The target is a putative 3-methyladenine DNA glycosylase from Cyanobacteriota.

Target sequence: MLLEKAFFERPAYEVAPDLLGCTMVRRIDGIEYRGLIVETEAYDATDPACHGYRRKTKRNGAIFGAPCTAYVYLIYGIYHCVNIVTDCEDFCSAVLIRAIECDRLPSWNNPKDKPHRAGSGPGKLCRLLKIDRQLDGITLHPDFDLWLEARSPHFAEPIHQTTRIGITQGINLPWRWYLRDRPSVSRK

Starting minibinder sequence: MSEALRKFRRFVRAVARRAGVLRERLRRAGRMSEEERQELAHVIKRFLAQSMRRLRKFSRKLSIEEMVSAVPEEERPRKRAFFERKRRRFRR

Folding the sequences together gives this model.
Amino acid sequence: MLLEKAFFERPAYEVAPDLLGCTMVRRIDGIEYRGLIVETEAYDATDPACHGYRRKTKRNGAIFGAPCTAYVYLIYGIYHCVNIVTDCEDFCSAVLIRAIECDRLPSWNNPKDKPHRAGSGPGKLCRLLKIDRQLDGITLHPDFDLWLEARSPHFAEPIHQTTRIGITQGINLPWRWYLRDRPSVSRK
Amino acid sequence: MSEALRKFRRFVRAVARRAGVLRERLRRAGRMSEEERQELAHVIKRFLAQSMRRLRKFSRKLSIEEMVSAVPEEERPRKRAFFERKRRRFRR
Repeated sequence: MLLEKAFFERPAYEVAPDLLGCTMVRRIDGIEYRGLIVETEAYDATDPACHGYRRKTKRNGAIFGAPCTAYVYLIYGIYHCVNIVTDCEDFCSAVLIRAIECDRLPSWNNPKDKPHRAGSGPGKLCRLLKIDRQLDGITLHPDFDLWLEARSPHFAEPIHQTTRIGITQGINLPWRWYLRDRPSVSRK
Repeated sequence: MSEALRKFRRFVRAVARRAGVLRERLRRAGRMSEEERQELAHVIKRFLAQSMRRLRKFSRKLSIEEMVSAVPEEERPRKRAFFERKRRRFRR
């Protein structure tokens, strides 16, 4: 059930579609909050869009870490994005989690959001699951209160593959995947 | 098998996979804009530099025999010479 390190020991463009239908689990004060992963993107060392995650600074060192490591960064001063490091140490290879679907919403969820849109976006899902820089660099494991669980062996939902959102280089790489029929996908 | 050798085996495979991706993109370079070709050249240069830095780290932890064991048998003579050459350069 727990996705182990070996699952992530592959390029991000292989891991990203395989994470669709898996469950992201966040433990807060002993309570597990669970979101179905419905949208992912891949970033890789062979990808010009990966330029901002070079190993030139200590602040972004987690993206060059071991597979199965969370890489969490802040954008626009207010939004966090969570990425899962893949493949091997010292290469930029990571999956951005773009959207999740929660059946049971936490009590701090914004009641003005439609329930199926609470986790529809990389910043929104991090706010929903209280994922911030304190989790940057952790191994994805129950010991660190953030982990991933395998999808059903009967998983059969249609997957759409397309280009990525919000980048200015590598714009033609088809490294975004989403569950076609899920309303929680951030943008189709 | 040591942890360092296990990590090196994964590194070798990761390099080989990405070398394949970059070769395919180069094969298609005639269809690229000048901006896209310059972008690809920068990616290749960065990829090679990162690969050499990682190889330097492994070269401190592993013998030549251990590193050679991580590559396909048919490549081992060529890679032995390559690893030996790089080790000499790294020590300068």

All structures here are computed, so every effect on binding is a prediction rather than a measurement.

## R46Y

What does R46Y do in the binder's second helix, where the arginine rests against target R54? Predicted affinity holds about level, so the starting sequence remains the baseline, the best design so far and the one that receives the next mutations. The tyrosine touches target Y53 and R54, but binder F11 and V15 lose target F91, and these changes may cancel.

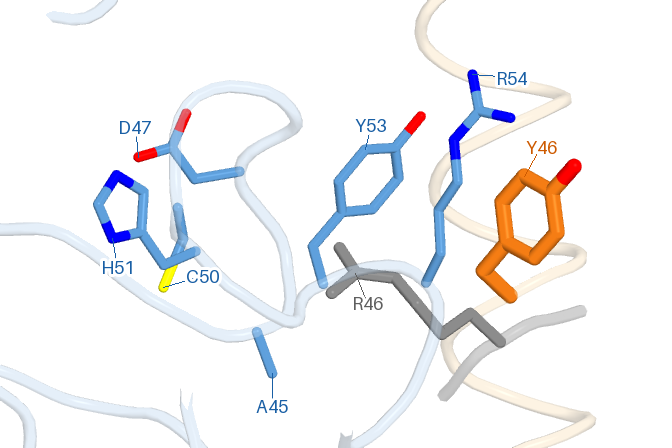
R46Y, with the old side chain gray, the new one orange, and target residues including Y53 and R54 blue. The close-ups each come from a single predicted structure, whose polar contacts are dashed; the text goes by what most predictions agree on, which may be fewer bonds.

## V21N and R46I

What if V21N replaces a first-helix valine that grazes target Y13 and T46, while R46I replaces the arginine against target R54? Computed binding goes down, and the binder cannot be placed reliably. A short, branched isoleucine may lack the arginine's reach, though either mutation could be responsible.

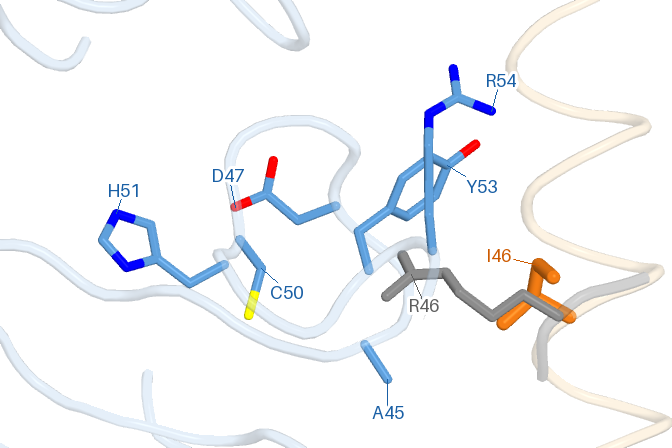
R46I beside target H51, Y53 and R54.

## E39M and R46L

Binder E39 lies against target P48 and Q169, and binder R46 against target R54; how do E39M and R46L fare together? Predicted affinity falls. With no dependable model of the complex, the cost of these two charged-to-nonpolar swaps cannot be traced to a contact.

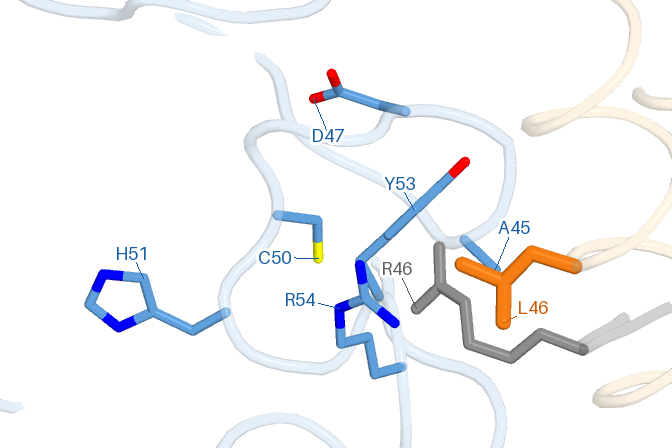
R46L near target D47, Y53 and R54.

## R46N and K57D

How does the design respond to R46N, at the contact with target R54, plus K57D, where the lysine skims target D90? Computed binding goes down, leaving the binder's position uncertain. The new aspartate might repel target D90, but its effect is not isolated.

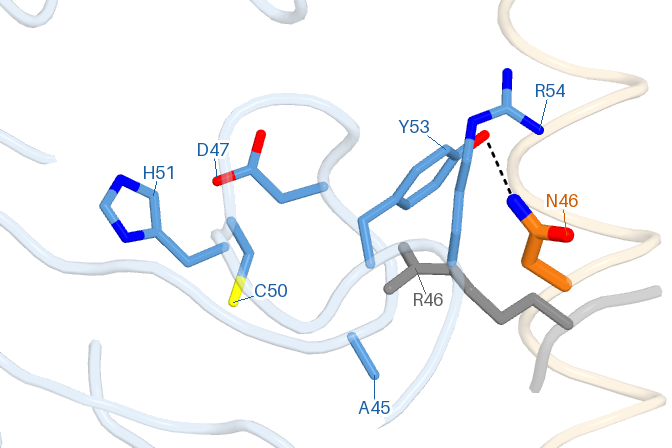
R46N with target H51, Y53 and R54.

## R10K and R54Y

Binder R10 and R54 form salt bridges with target E9 and D90, respectively, so what follows from R10K and R54Y? Predicted affinity falls, and no reliable arrangement emerges. Lysine keeps a positive charge while tyrosine gives one up, but the loss cannot be assigned to either.

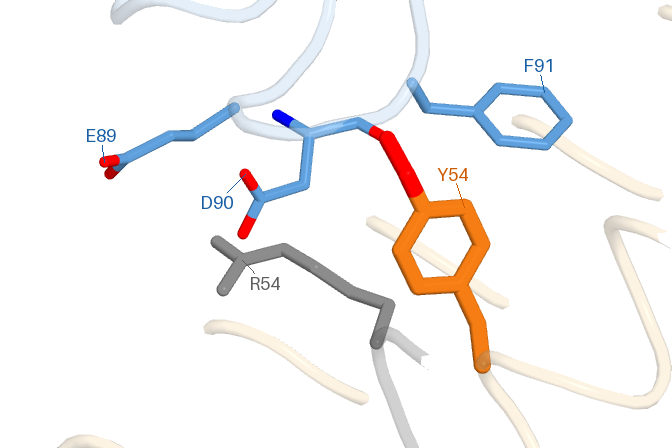
Binder R54Y beside target E89, D90 and F91.

## R25E

What happens when R25E reverses the charge of a first-helix arginine that hydrogen-bonds to the backbone of target T46? Computed binding goes down. The new contacts are uncertain, but glutamate cannot donate that hydrogen bond and may sit poorly near target D47.

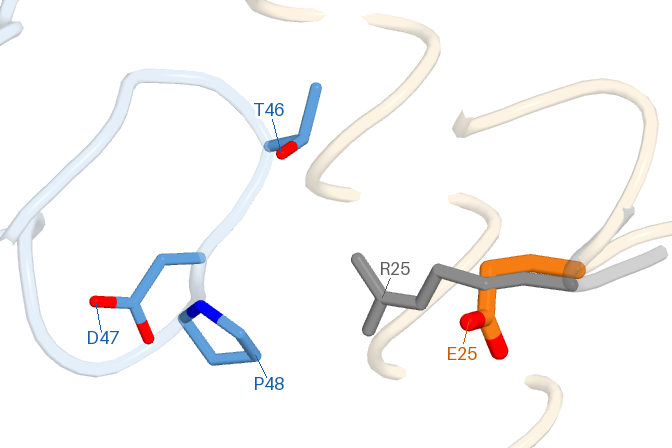
R25E laid onto the earlier design's pose, with target T46, D47 and P48.

## R18K

In the first helix, binder R18 forms salt bridges with target D44 and D87, touches T46 and hydrogen-bonds to S93; what does R18K change? Predicted affinity rises, and this design becomes the baseline. Lysine drops the bond to target S93 but keeps both salt bridges and lies along target A45, T46 and F91. Its slimmer tip probably fits this acidic site better. Elsewhere, binder R17 gains a salt bridge to target D87.

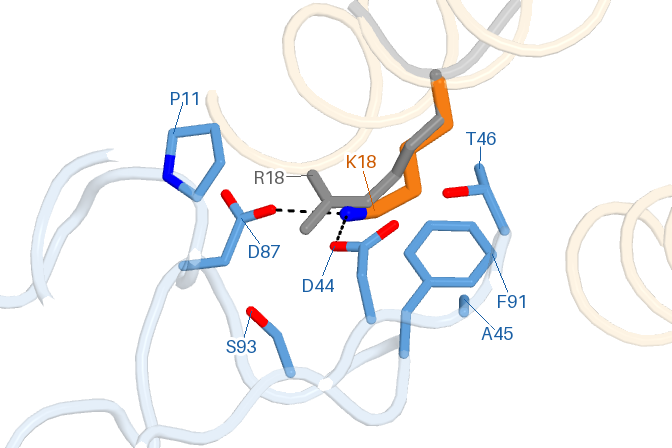
R18K among target D44, A45, T46, D87, F91 and S93.

## V43E

How does V43E fare, given that this second-helix valine nestles against target T46 and P48? Computed binding goes down sharply, with no trustworthy placement of the binder. A likely reason is that pressing a charge against proline and threonine costs it water without supplying a countercharge.

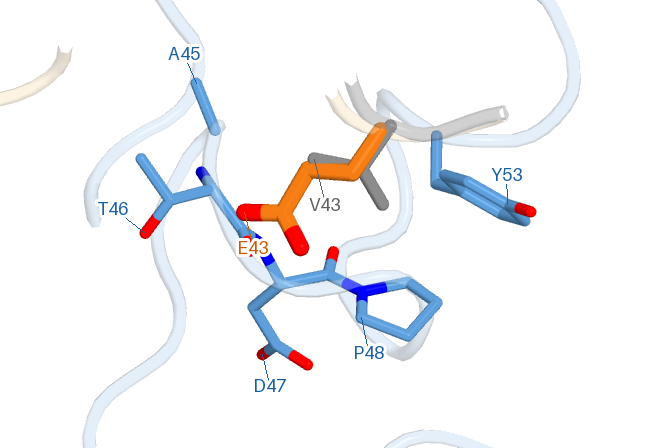
V43E laid onto the earlier design's pose, near target T46, D47 and P48.

## A14E and V43R

What about V43R at that same contact with target T46 and P48, combined with A14E, where the alanine meets target F91? Predicted affinity falls steeply, and the complex is poorly defined. Both mutations put large, charged groups in place of small, nonpolar ones. That fits position 43 disfavoring either charge, although A14E may share the blame.

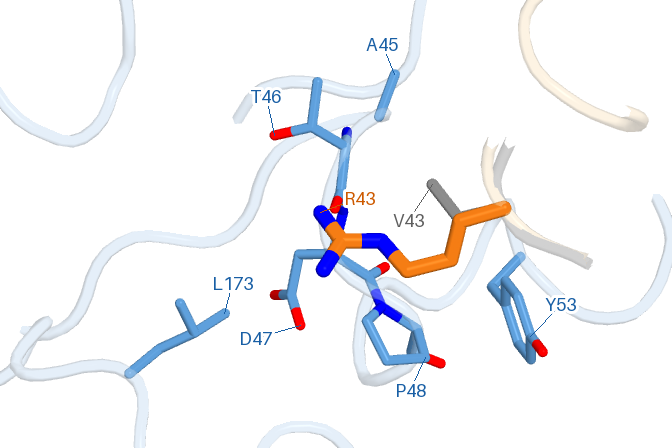
V43R laid onto the earlier design's pose, near target T46, P48 and L173.

## S51M

Binder S51 only brushes target F91, so what comes of S51M? Computed binding is essentially unchanged, and the serine stays. Methionine also makes only glancing contact with that ring, so its extra length seems to go unused.

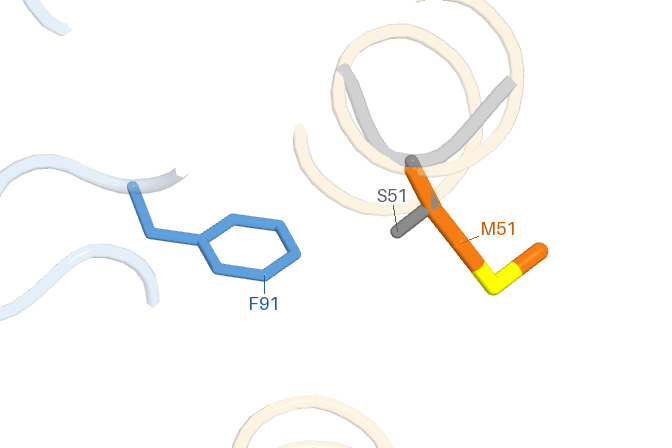
S51M next to target F91.

## R10H and Q50Y

In the baseline, binder R10 sits near the like charge of target K5, and binder Q50 leans on target F91; what do R10H and Q50Y do? Predicted affinity falls a long way. Tyrosine might crowd target F91, but without a credible structure, contacts cannot explain the result or separate the mutations.

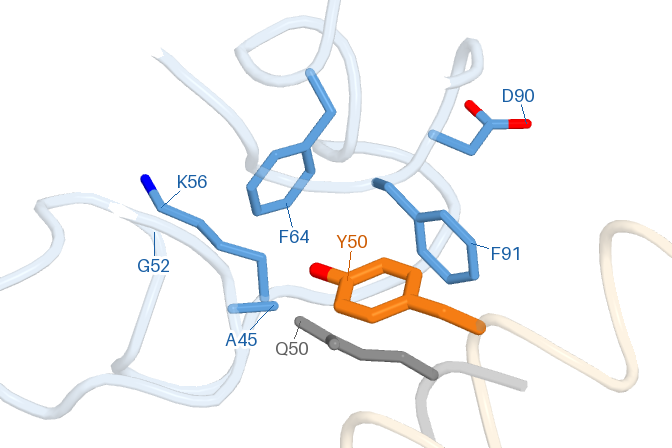
Q50Y with target A45, G52, D90 and F91.

## R10L and R46Y

What if R10L replaces the arginine near target K5, while R46Y replaces one now hydrogen-bonded to the backbone of target A45, D47 and G52? Computed binding goes up, and both mutations join K18 in the baseline. The leucine rests on target E9 and the tyrosine on target H51 and R54, while binder Q50 gains a hydrogen bond to the backbone of target D90. Relief of charge repulsion is a plausible reason. R46Y alone made little difference, but on another baseline, so the credit stays with the pair.

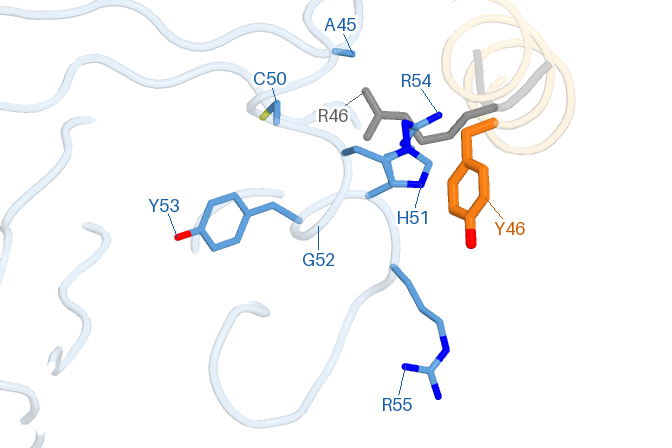
R46Y beside target H51, G52, Y53 and R54.

## F58Y

Binder F58, in the second helix, has no lasting contact with the target; what is the effect of F58Y? Predicted affinity rises, and the tyrosine is carried forward. It touches and hydrogen-bonds to target D90, suggesting that the added hydroxyl gives the ring a partner. Binder F11 also regains target D90, and binder A14 regains target F91.

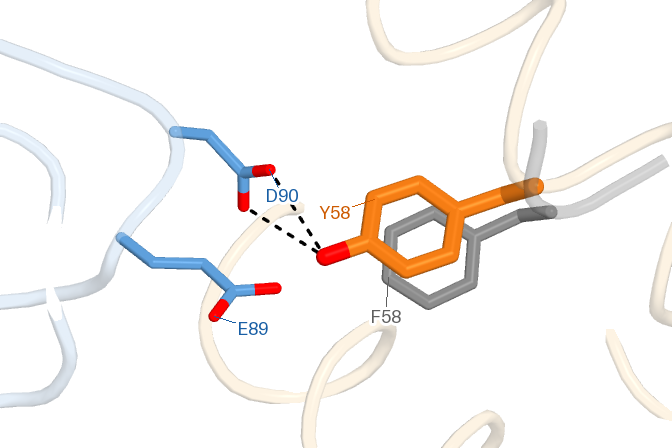
F58Y near target E89 and D90.

## R54V and Y58V

Binder R54 forms salt bridges with target E89 and D90, and binder Y58 hydrogen-bonds to that same D90, so how do R54V and Y58V fare? Computed binding goes up, and both valines enter the baseline. Binder V54 sits against target D90 and F91, while V58 makes no persistent contact. In the first helix, binder L10 gains target D87 and C88, and binder A14 trades target F91 for C88. Closer packing may outweigh the lost polar bonds, though neither valine is tested alone.

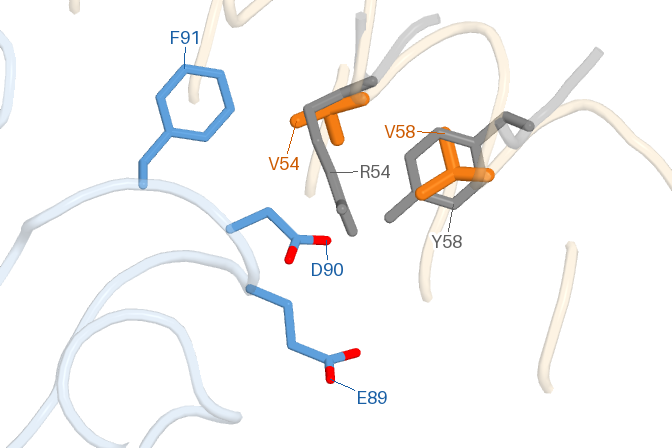
Binder R54V and Y58V with target E89, D90 and F91.

## R25A

What does R25A do where the arginine hydrogen-bonds to the backbone of target T46 and lies against T46 and L173? Predicted affinity falls. Alanine keeps no stable contact, and binder L10 loses target D87 and C88. Together with R25E, this suggests that the site favors a long hydrogen-bond donor.

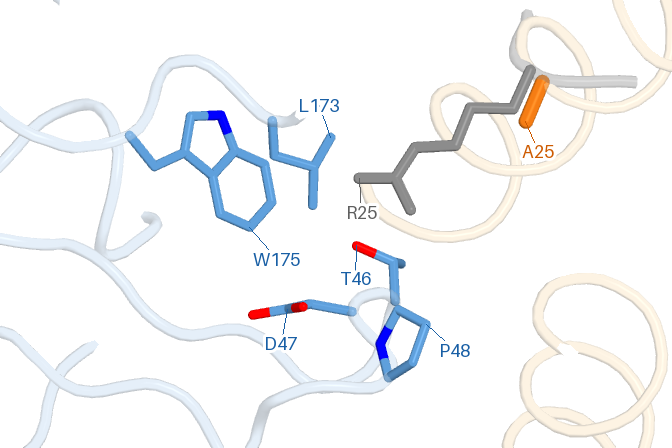
R25A near target T46, L173 and W175.

## A14H

Binder A14 now sits against target C88; how does A14H turn out? Computed binding goes down markedly. Histidine hydrogen-bonds to target D87 and touches C88 and F91, yet binder L10 loses target D87 and C88, and binder V15 loses target F91. The larger ring may win its own contacts by pushing its neighbors off theirs.

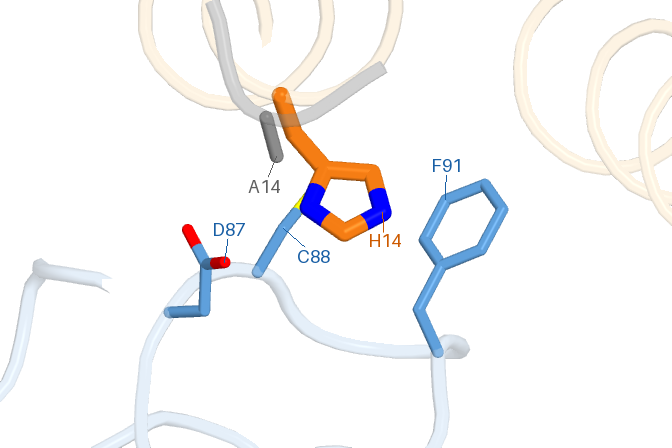
A14H among target D87, C88 and F91.

## K18R and E39L

What results from K18R, at the lysine bridging target D44 and D87, together with E39L, where the glutamate touches target P48 and Q169 and hydrogen-bonds to the backbone of G170? Predicted affinity falls sharply, and the binder shifts on the target. The arginine meets target P11 and pairs with D87 but not D44, while the leucine merely grazes target L173, P174 and W175. Weaker anchoring of both helices may explain the shift, though each mutation's share is unknown.

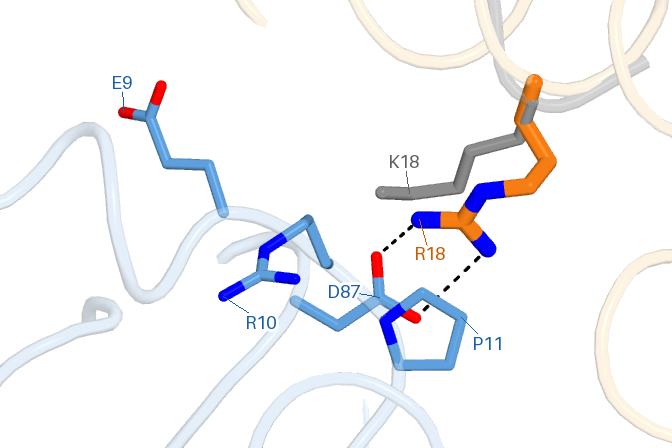
K18R with the old binder laid onto the new pose, near target E9, P11 and D87.

## L22H

What happens with L22H, at a first-helix leucine resting on target T46? Computed binding goes down by a wide margin. Histidine still touches T46, so that contact alone does not explain the drop. Binder K57 gains a salt bridge to target E89, but binder K7, R17 and E36 lose their polar bonds to target E89, E14 and N172, respectively. The polar ring may subtly change how the helices sit.

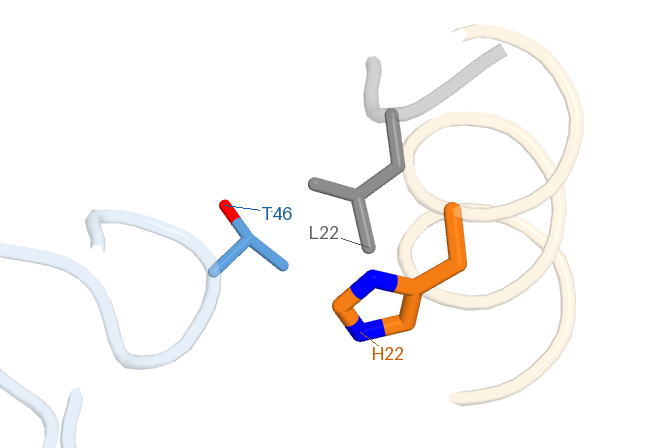
L22H beside target T46.

## What does this target want from a binder?

The best design overall carries R10L, R18K, R46Y, R54V and F58V, and its predicted affinity is far above that of the start.

Its sequence: MSEALRKFRLFVRAVARKAGVLRERLRRAGRMSEEERQELAHVIKYFLAQSMRVLRKVSRKLSIEEMVSAVPEEERPRKRAFFERKRRRFRR

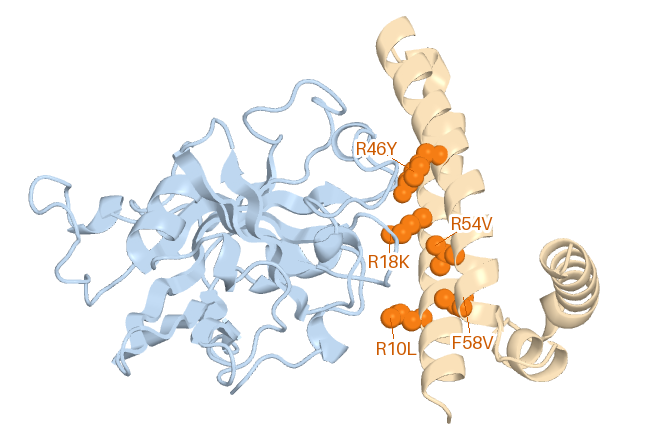
The whole final complex, with the target pale blue, the binder pale orange and side chains that differ from the start as orange spheres.

The predictions favor two helices covering the target's loops around T46 and F91. On the binder's first helix, they favor lysine at 18 to pair with target D44 and D87, arginine at 25 to reach the backbone of target T46, a small residue at 14 and leucine at 22. On the second, they favor a compact nonpolar residue at 43. Binder F11, V15, F47 and Q50 gather around target F91, while binder E39 reaches the target loop at Q169 and G170, though none of these is tested alone.

Binder L10 with Y46, and V54 with V58, are favored as pairs. The predictions argue against a charge at binder position 43, histidine at 14 or 22, and a short or acidic residue at 25. They also suggest judging a new hydrogen bond by what it costs the packing around it.